Mutations in an antibody Fv directed at a SWIM zinc finger family protein

Target, from Lactiplantibacillus plantarum (possibly a single domain of the protein): MDWEDYFPTAIAERGYDYYLQGYVTDLKRTKTQITAMVTGTQDYGVVIDLANGDFHGGACECPYANSHPYCKHMAAVLCQATAADKPASPGLFECGVGP

Starting Fv: VH: QVQLQQSGAEVMKPGASVKISCKGTGYTSTSLRLEWVKQRPGHGLERIGEIGVSVGETNYNEKFRGKATFTADKSSKTAYMQLSSLTSEDSAVYYCARRKIPPGIKVYWGQGTSVTVSS VL: DVLMTQTPLSLPVSLGDQASISCRSSQSLLDSDGNTYLEWYLQKPGQSPKLLIYKVSNRASGVPDRFSGSGSGTDFTLKISRVEAEDLGVYYCFQLWDITGTFGGGTKLEIK

The site comprised the target's acidic N-terminus (D2 to F7), the following stretch from P8 to Y18, which was largely helical, and K72 and V97. The heavy chain covered the N-terminus and reached E13 and Y16 through CDR-H3, while the light chain lay around R14 and D17. Binder residues carry the prefix H: or L:, target residues have no prefix, and numbering is sequential along each chain. All structures and binding effects described here were computed, and none was measured. Each variant was compared with its parent, the best design up to that point.

With L:S32K, predicted binding rose. The serine in CDR-L1 had hydrogen-bonded to K72, whereas the lysine made no stable contact. Its neighbor L:D33, however, left an unfavorable position near D17 and gained a salt bridge to K72 and a hydrogen bond to Y18. The benefit may therefore have come from a repositioned loop, although CDR-L3 also exchanged some contacts. This variant became the parent.

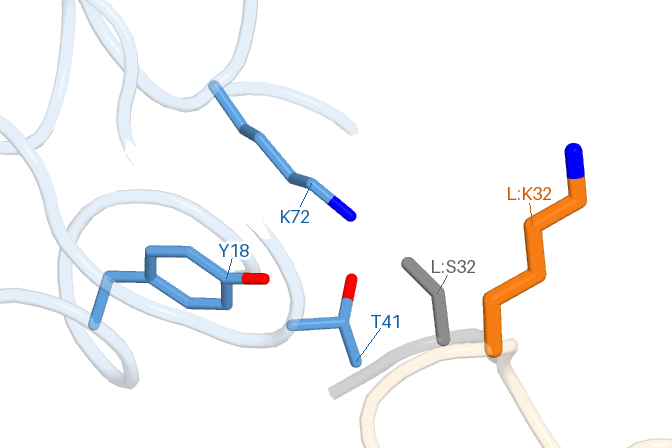
L:S32K with target Y18, T41 and K72, showing the old side chain in gray, the new one in orange and target residues in blue. Only one of the repeated predictions is pictured each time, with dashes for its possible hydrogen bonds; the text follows the consensus of the predictions, so the two can differ.

When H:I101F+H:P103G was introduced, the modelled complex was about as tight as before. In CDR-H3, the isoleucine had packed against E4, A12 and Y16, but the phenylalanine lay against E13. The glycine replaced proline's packing on Y16 with a backbone hydrogen bond, and H:R99 lost its salt bridge to E13. Gains and losses may have cancelled, and neither mutation was kept.

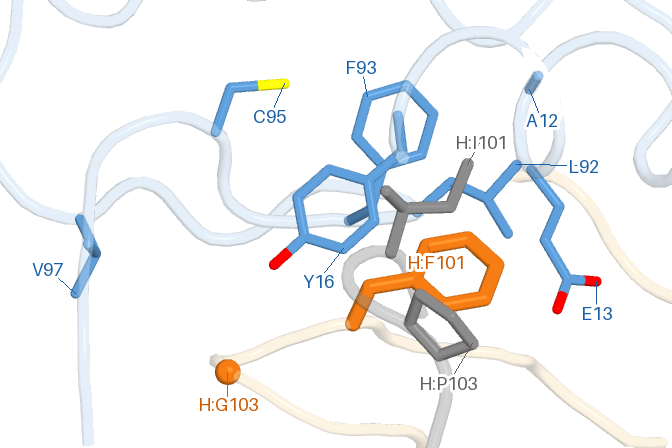
H:I101F+H:P103G with target residues including A12, E13 and Y16.

H:R33M probably made no real difference to predicted affinity. The CDR-H1 arginine had hydrogen-bonded to the backbone of D5 and F7 and packed on F7; methionine only packed on D5. New hydrogen bonds from H:S31, H:V53 and H:V55 to E4 and D5 may have compensated. The parent was retained.

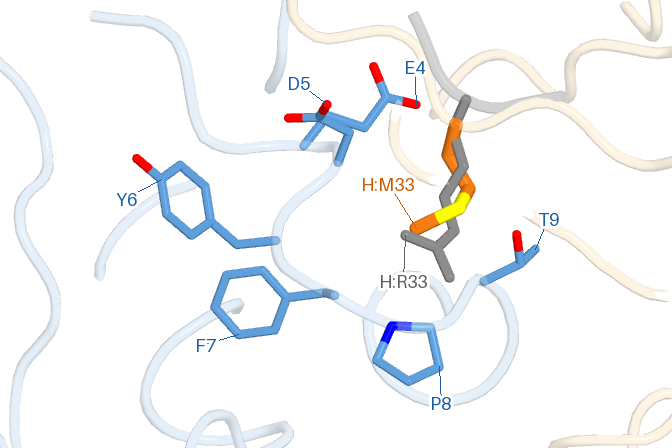
H:R33M beside target residues E4 to T9.

Variant L:D31H showed a large loss in predicted affinity and was discarded. The CDR-L1 aspartate had packed against R14 and formed a salt bridge with it. With histidine, the complex could not be modelled reliably, so no new contacts could be assigned. A bulkier, mostly neutral ring would be a poor substitute for a carboxylate beside R14 and K72, which suggested that the negative charge mattered.

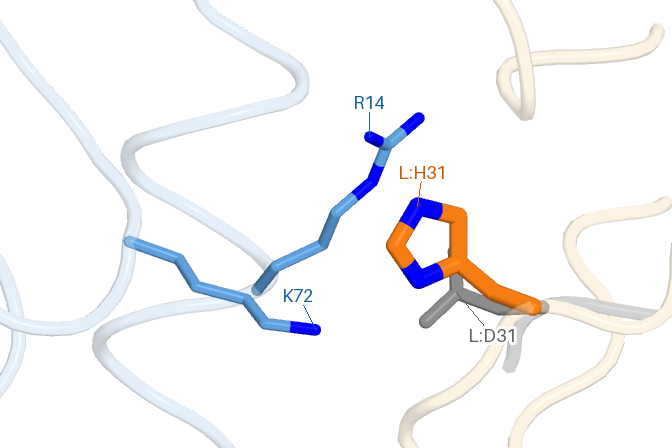
L:D31H with target R14 and K72.

Computed binding stayed level with H:S54A. The CDR-H2 serine had engaged D5 through its hydroxyl, its backbone and packing, and alanine kept only the backbone hydrogen bond. The hydroxyl thus appeared dispensable, but the parent was unchanged.

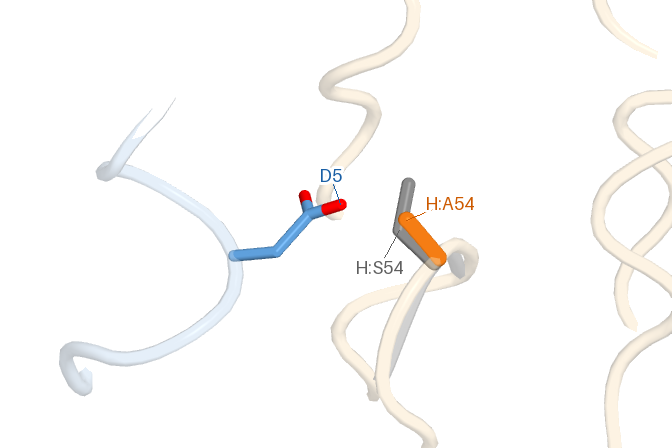
H:S54A with target D5.

On introduction of H:S31H, the predicted complex was essentially no stronger or weaker. Serine at this CDR-H1 position had packed on D2 and hydrogen-bonded to the side chain and backbone of D5. Histidine kept the side-chain bond and spread its packing over D2, D5 and Y6, while H:L32 lost its backbone bond to D5. The larger ring seemed to fit without net benefit and was not adopted.

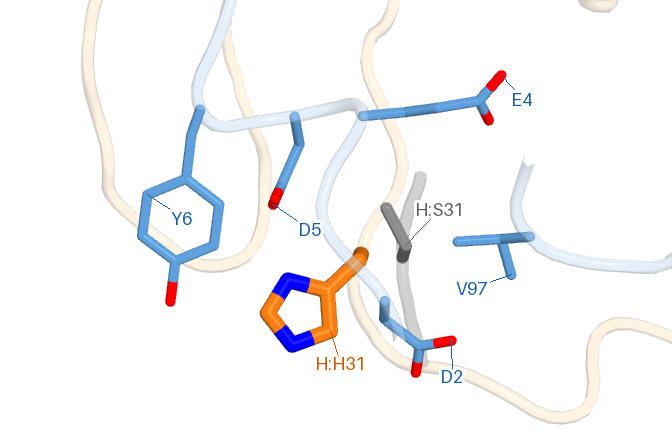
H:S31H with target D2, E4, D5, Y6 and V97.

H:P102N gave a probable gain in computed affinity. The CDR-H3 proline had only packed against Y16, whereas asparagine both packed against it and hydrogen-bonded to it. An amide can satisfy a tyrosine's polar group as proline cannot, which plausibly explained the gain, although new bonds from H:S31 to E4 and H:V53 to D5 also appeared. The mutation was carried forward.

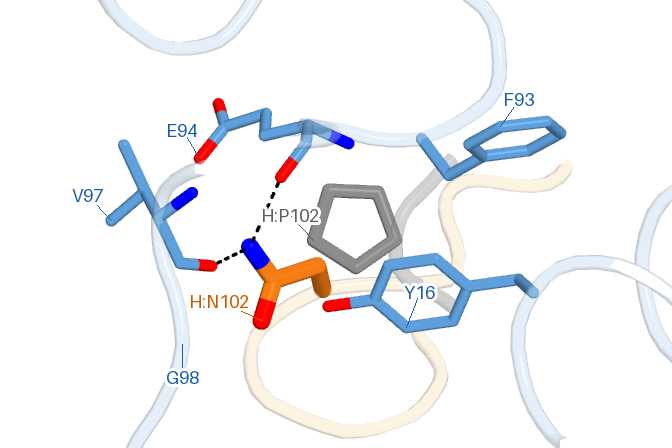
H:P102N with target Y16, F93, E94, V97 and G98.

Variant H:R99K showed no appreciable change in predicted affinity. Like arginine, lysine at this CDR-H3 position packed on T9 and formed a salt bridge with E13, so either cation appeared adequate. Arginine was retained.

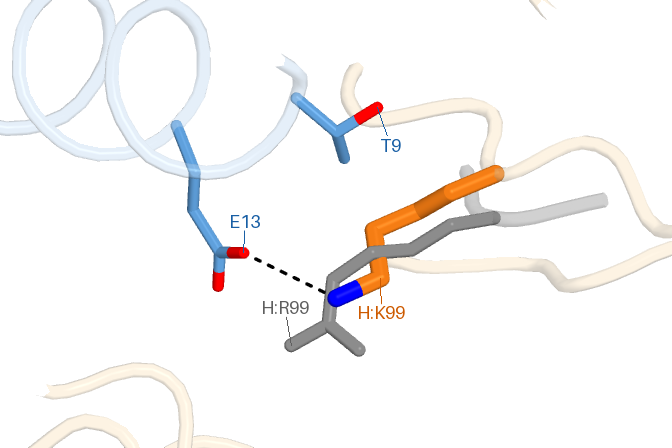
H:R99K with target T9 and E13.

Predicted binding dropped with H:N102I. Isoleucine lost both the hydrogen bond and the packing with Y16 and rested against E94 instead. Trading a polar partner for a hydrocarbon beside a carboxylate was presumably unfavorable, and asparagine stayed.

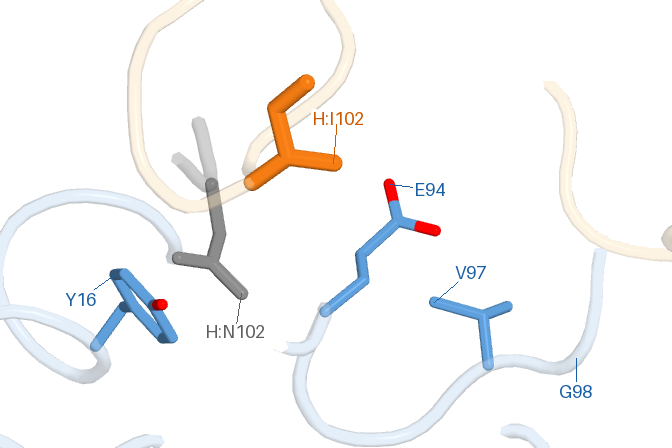
H:N102I with target Y16, E94, V97 and G98.

When H:R33M was introduced into the parent carrying H:N102, the modelled complex was again little different. Methionine kept the packing on D5 but gave up the contacts with F7 and the hydrogen bonds to the target backbone. H:S31 gained bonds to the backbone of E4 and D5, possibly standing in for the arginine. The mutation was not kept.

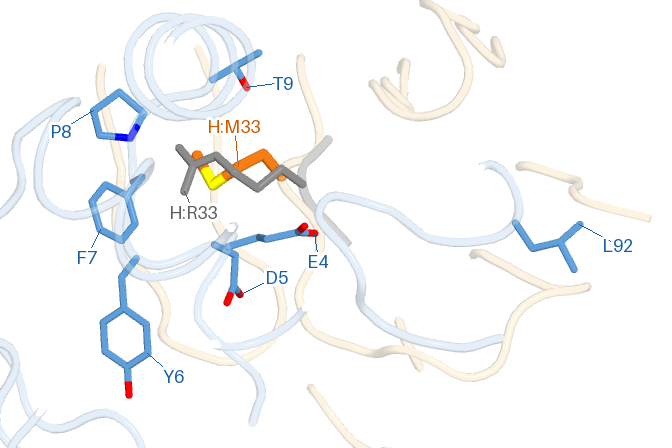
H:R33M with target E4 to T9 and L92.

L:D98S probably left predicted affinity where it was. Both aspartate and serine at this CDR-L3 position only grazed A10 and R14. Unlike L:D31, this acid had formed no salt bridge with R14, which may be why its charge was expendable. The parent stood.

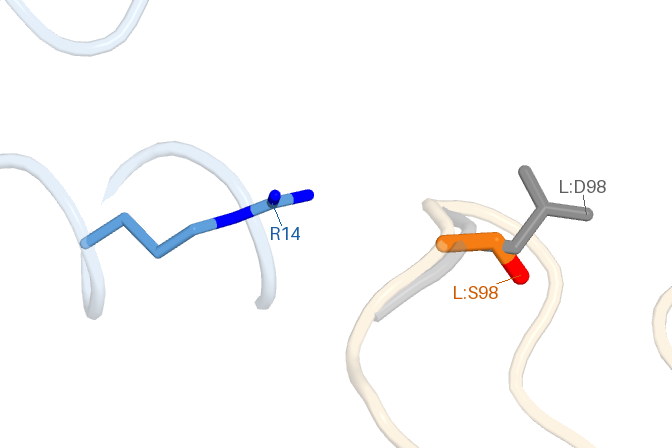
L:D98S with target R14.

Variant H:E57V+L:I99T showed a gain in predicted affinity. In CDR-H2, the glutamate had made only marginal contact with D5 and Y6, whereas valine packed on Y6 and removed a negative charge near the acidic N-terminus. In CDR-L3, threonine packed on P8 and I11 as isoleucine had. H:R33 also gained hydrogen bonds involving E4 and D5. The valine offered the more obvious explanation, but neither mutation was tested alone, and both entered the parent.

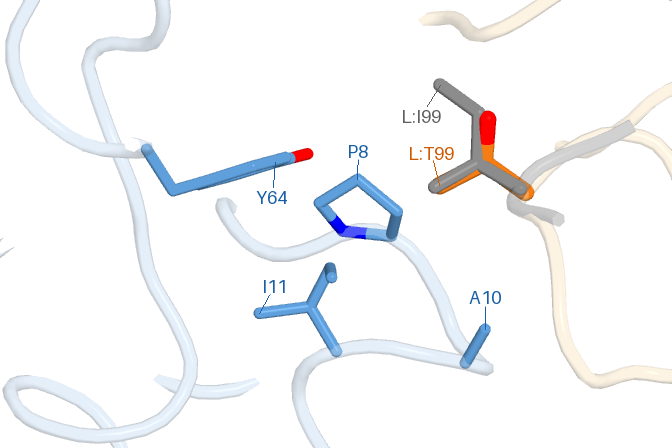
L:I99T with target P8, A10, I11 and Y64.

Computed binding fell sharply with H:R33S+L:Y37W. The arginine had hydrogen-bonded to E4, D5 and F7 and packed on E4 and T9, while the short serine scarcely reached the target. In CDR-L1, tryptophan preserved tyrosine's packing on E13 and R14 but lost its hydrogen bond to D17. Since methionine had been tolerated at H:33, lost side-chain bulk or the missing tyrosine hydroxyl seemed likelier causes than lost charge alone. The effects could not be separated, and the pair was rejected.

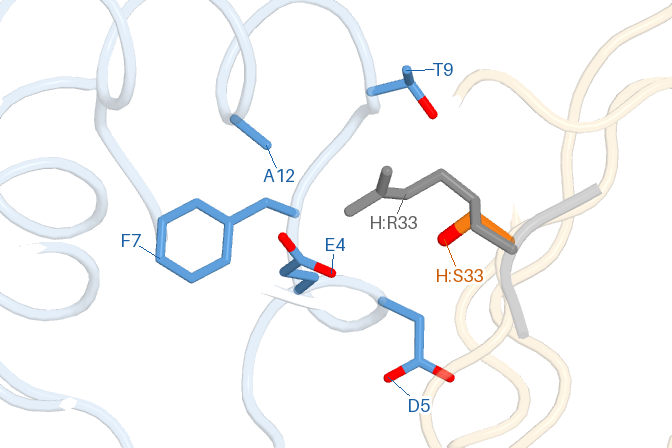
H:R33S with target E4, D5, F7, T9 and A12.

When the reversion H:N102P was introduced, the predicted complex was much weaker. Proline still packed on Y16 but could not supply the hydrogen bond, and H:R33 lost its bond to the F7 backbone. Together with the isoleucine result, this supported a preference for a polar partner to Y16, and asparagine was kept.

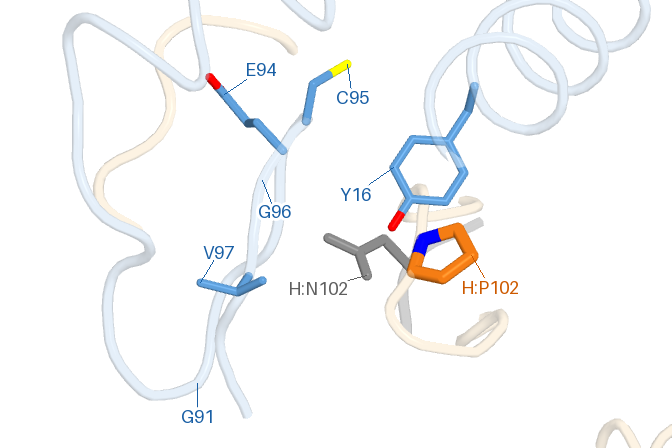
H:N102P with target Y16 and nearby residues including E94 and V97.

L:W97L gave what was probably a large loss in computed affinity. Leucine preserved the CDR-L3 backbone hydrogen bond to R14 but not tryptophan's packing against it, and L:L96 lost contact with T9. A broad aromatic ring suits an arginine side chain, and the smaller aliphatic group apparently could not replace it. Tryptophan remained.

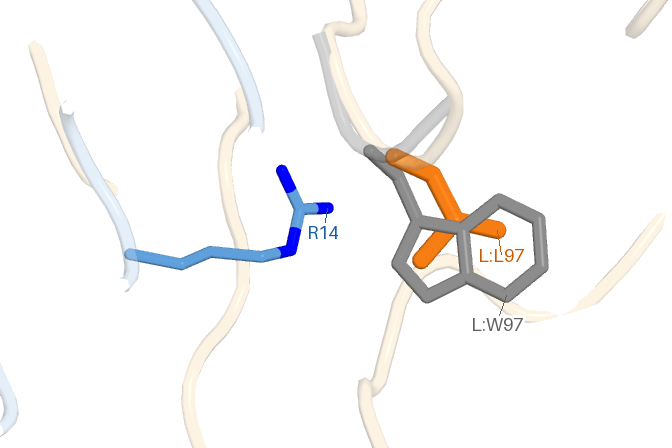
L:W97L with target R14.

Variant H:V57L showed a loss in predicted affinity and was set aside. Both residues packed on Y6, but with leucine H:V53 lost its backbone hydrogen bond to D5, while H:S31 gained a bond to E4. The longer side chain may have displaced CDR-H2, although the contacts did not clearly account for the result.

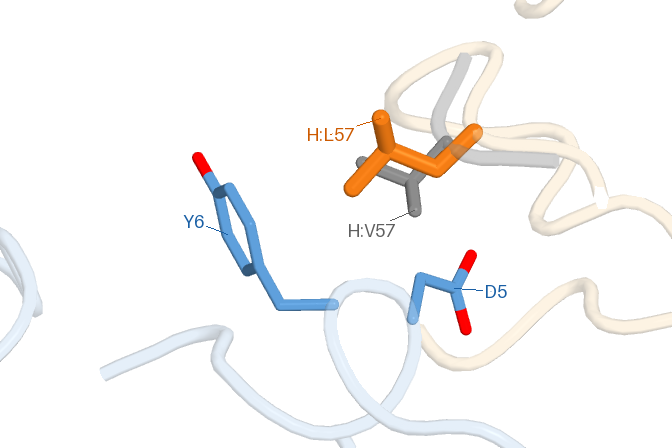
H:V57L with target D5 and Y6.

Predicted binding declined with H:L34F. Neither residue at this CDR-H1 position contacted the target consistently. However, H:S31 and H:R33 lost their packing on E4, and the hydrogen bonding of H:R33 to D5 was rearranged, suggesting that the larger ring disturbed the loop indirectly. Leucine was retained.

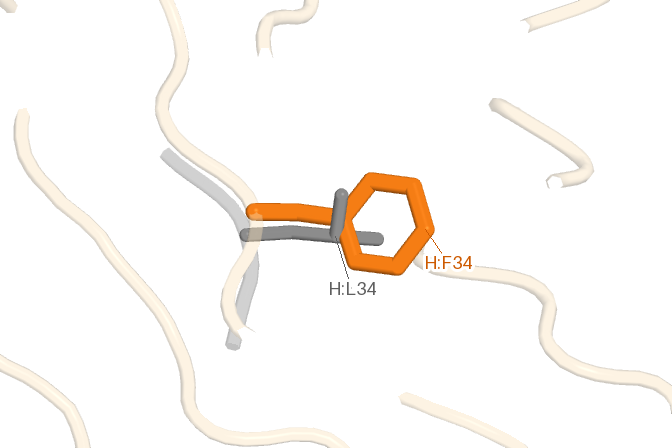
H:L34F, with no target residue near enough to be drawn.

The best design combined H:E57V+H:P102N+L:S32K+L:I99T. It was predicted to bind far better than the starting Fv, and its interface was modelled with moderate confidence.

Final Fv: VH: QVQLQQSGAEVMKPGASVKISCKGTGYTSTSLRLEWVKQRPGHGLERIGEIGVSVGVTNYNEKFRGKATFTADKSSKTAYMQLSSLTSEDSAVYYCARRKINPGIKVYWGQGTSVTVSS VL: DVLMTQTPLSLPVSLGDQASISCRSSQSLLDKDGNTYLEWYLQKPGQSPKLLIYKVSNRASGVPDRFSGSGSGTDFTLKISRVEAEDLGVYYCFQLWDTTGTFGGGTKLEIK

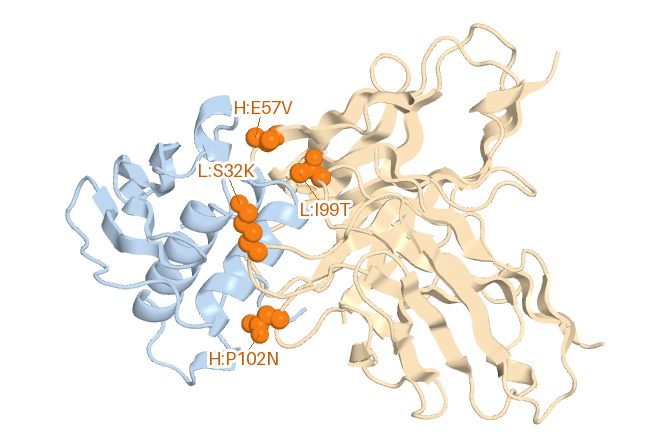
The complete final complex, with the target in pale blue, the binder in pale orange and side chains differing from the start as orange spheres.

Overall, the predictions favored enclosing R14 with an acid at L:31 and a large aromatic residue at L:97, and meeting Y16 with a hydrogen-bonding side chain such as asparagine at H:102. E13 was paired with a cation at H:99, where arginine and lysine served equally, and D17 with L:K55 and the hydroxyl of L:Y37. At the N-terminus, D5 was held largely by backbone hydrogen bonds from CDR-H1 and CDR-H2, leaving some freedom at H:31 and H:54. A long side chain, arginine or methionine, suited H:33, and the compact valine at H:57 suited Y6. H:E50 hydrogen-bonded to T9 but was not varied. Lysine was preferred to serine at L:32, where it finally rested against T41, although the early relief of the repulsion between L:D33 and D17 did not persist.

The predictions argued against histidine at L:31, leucine at L:97, nonpolar residues at H:102, added bulk at H:34 or in place of H:V57, and serine at H:33 combined with tryptophan at L:37.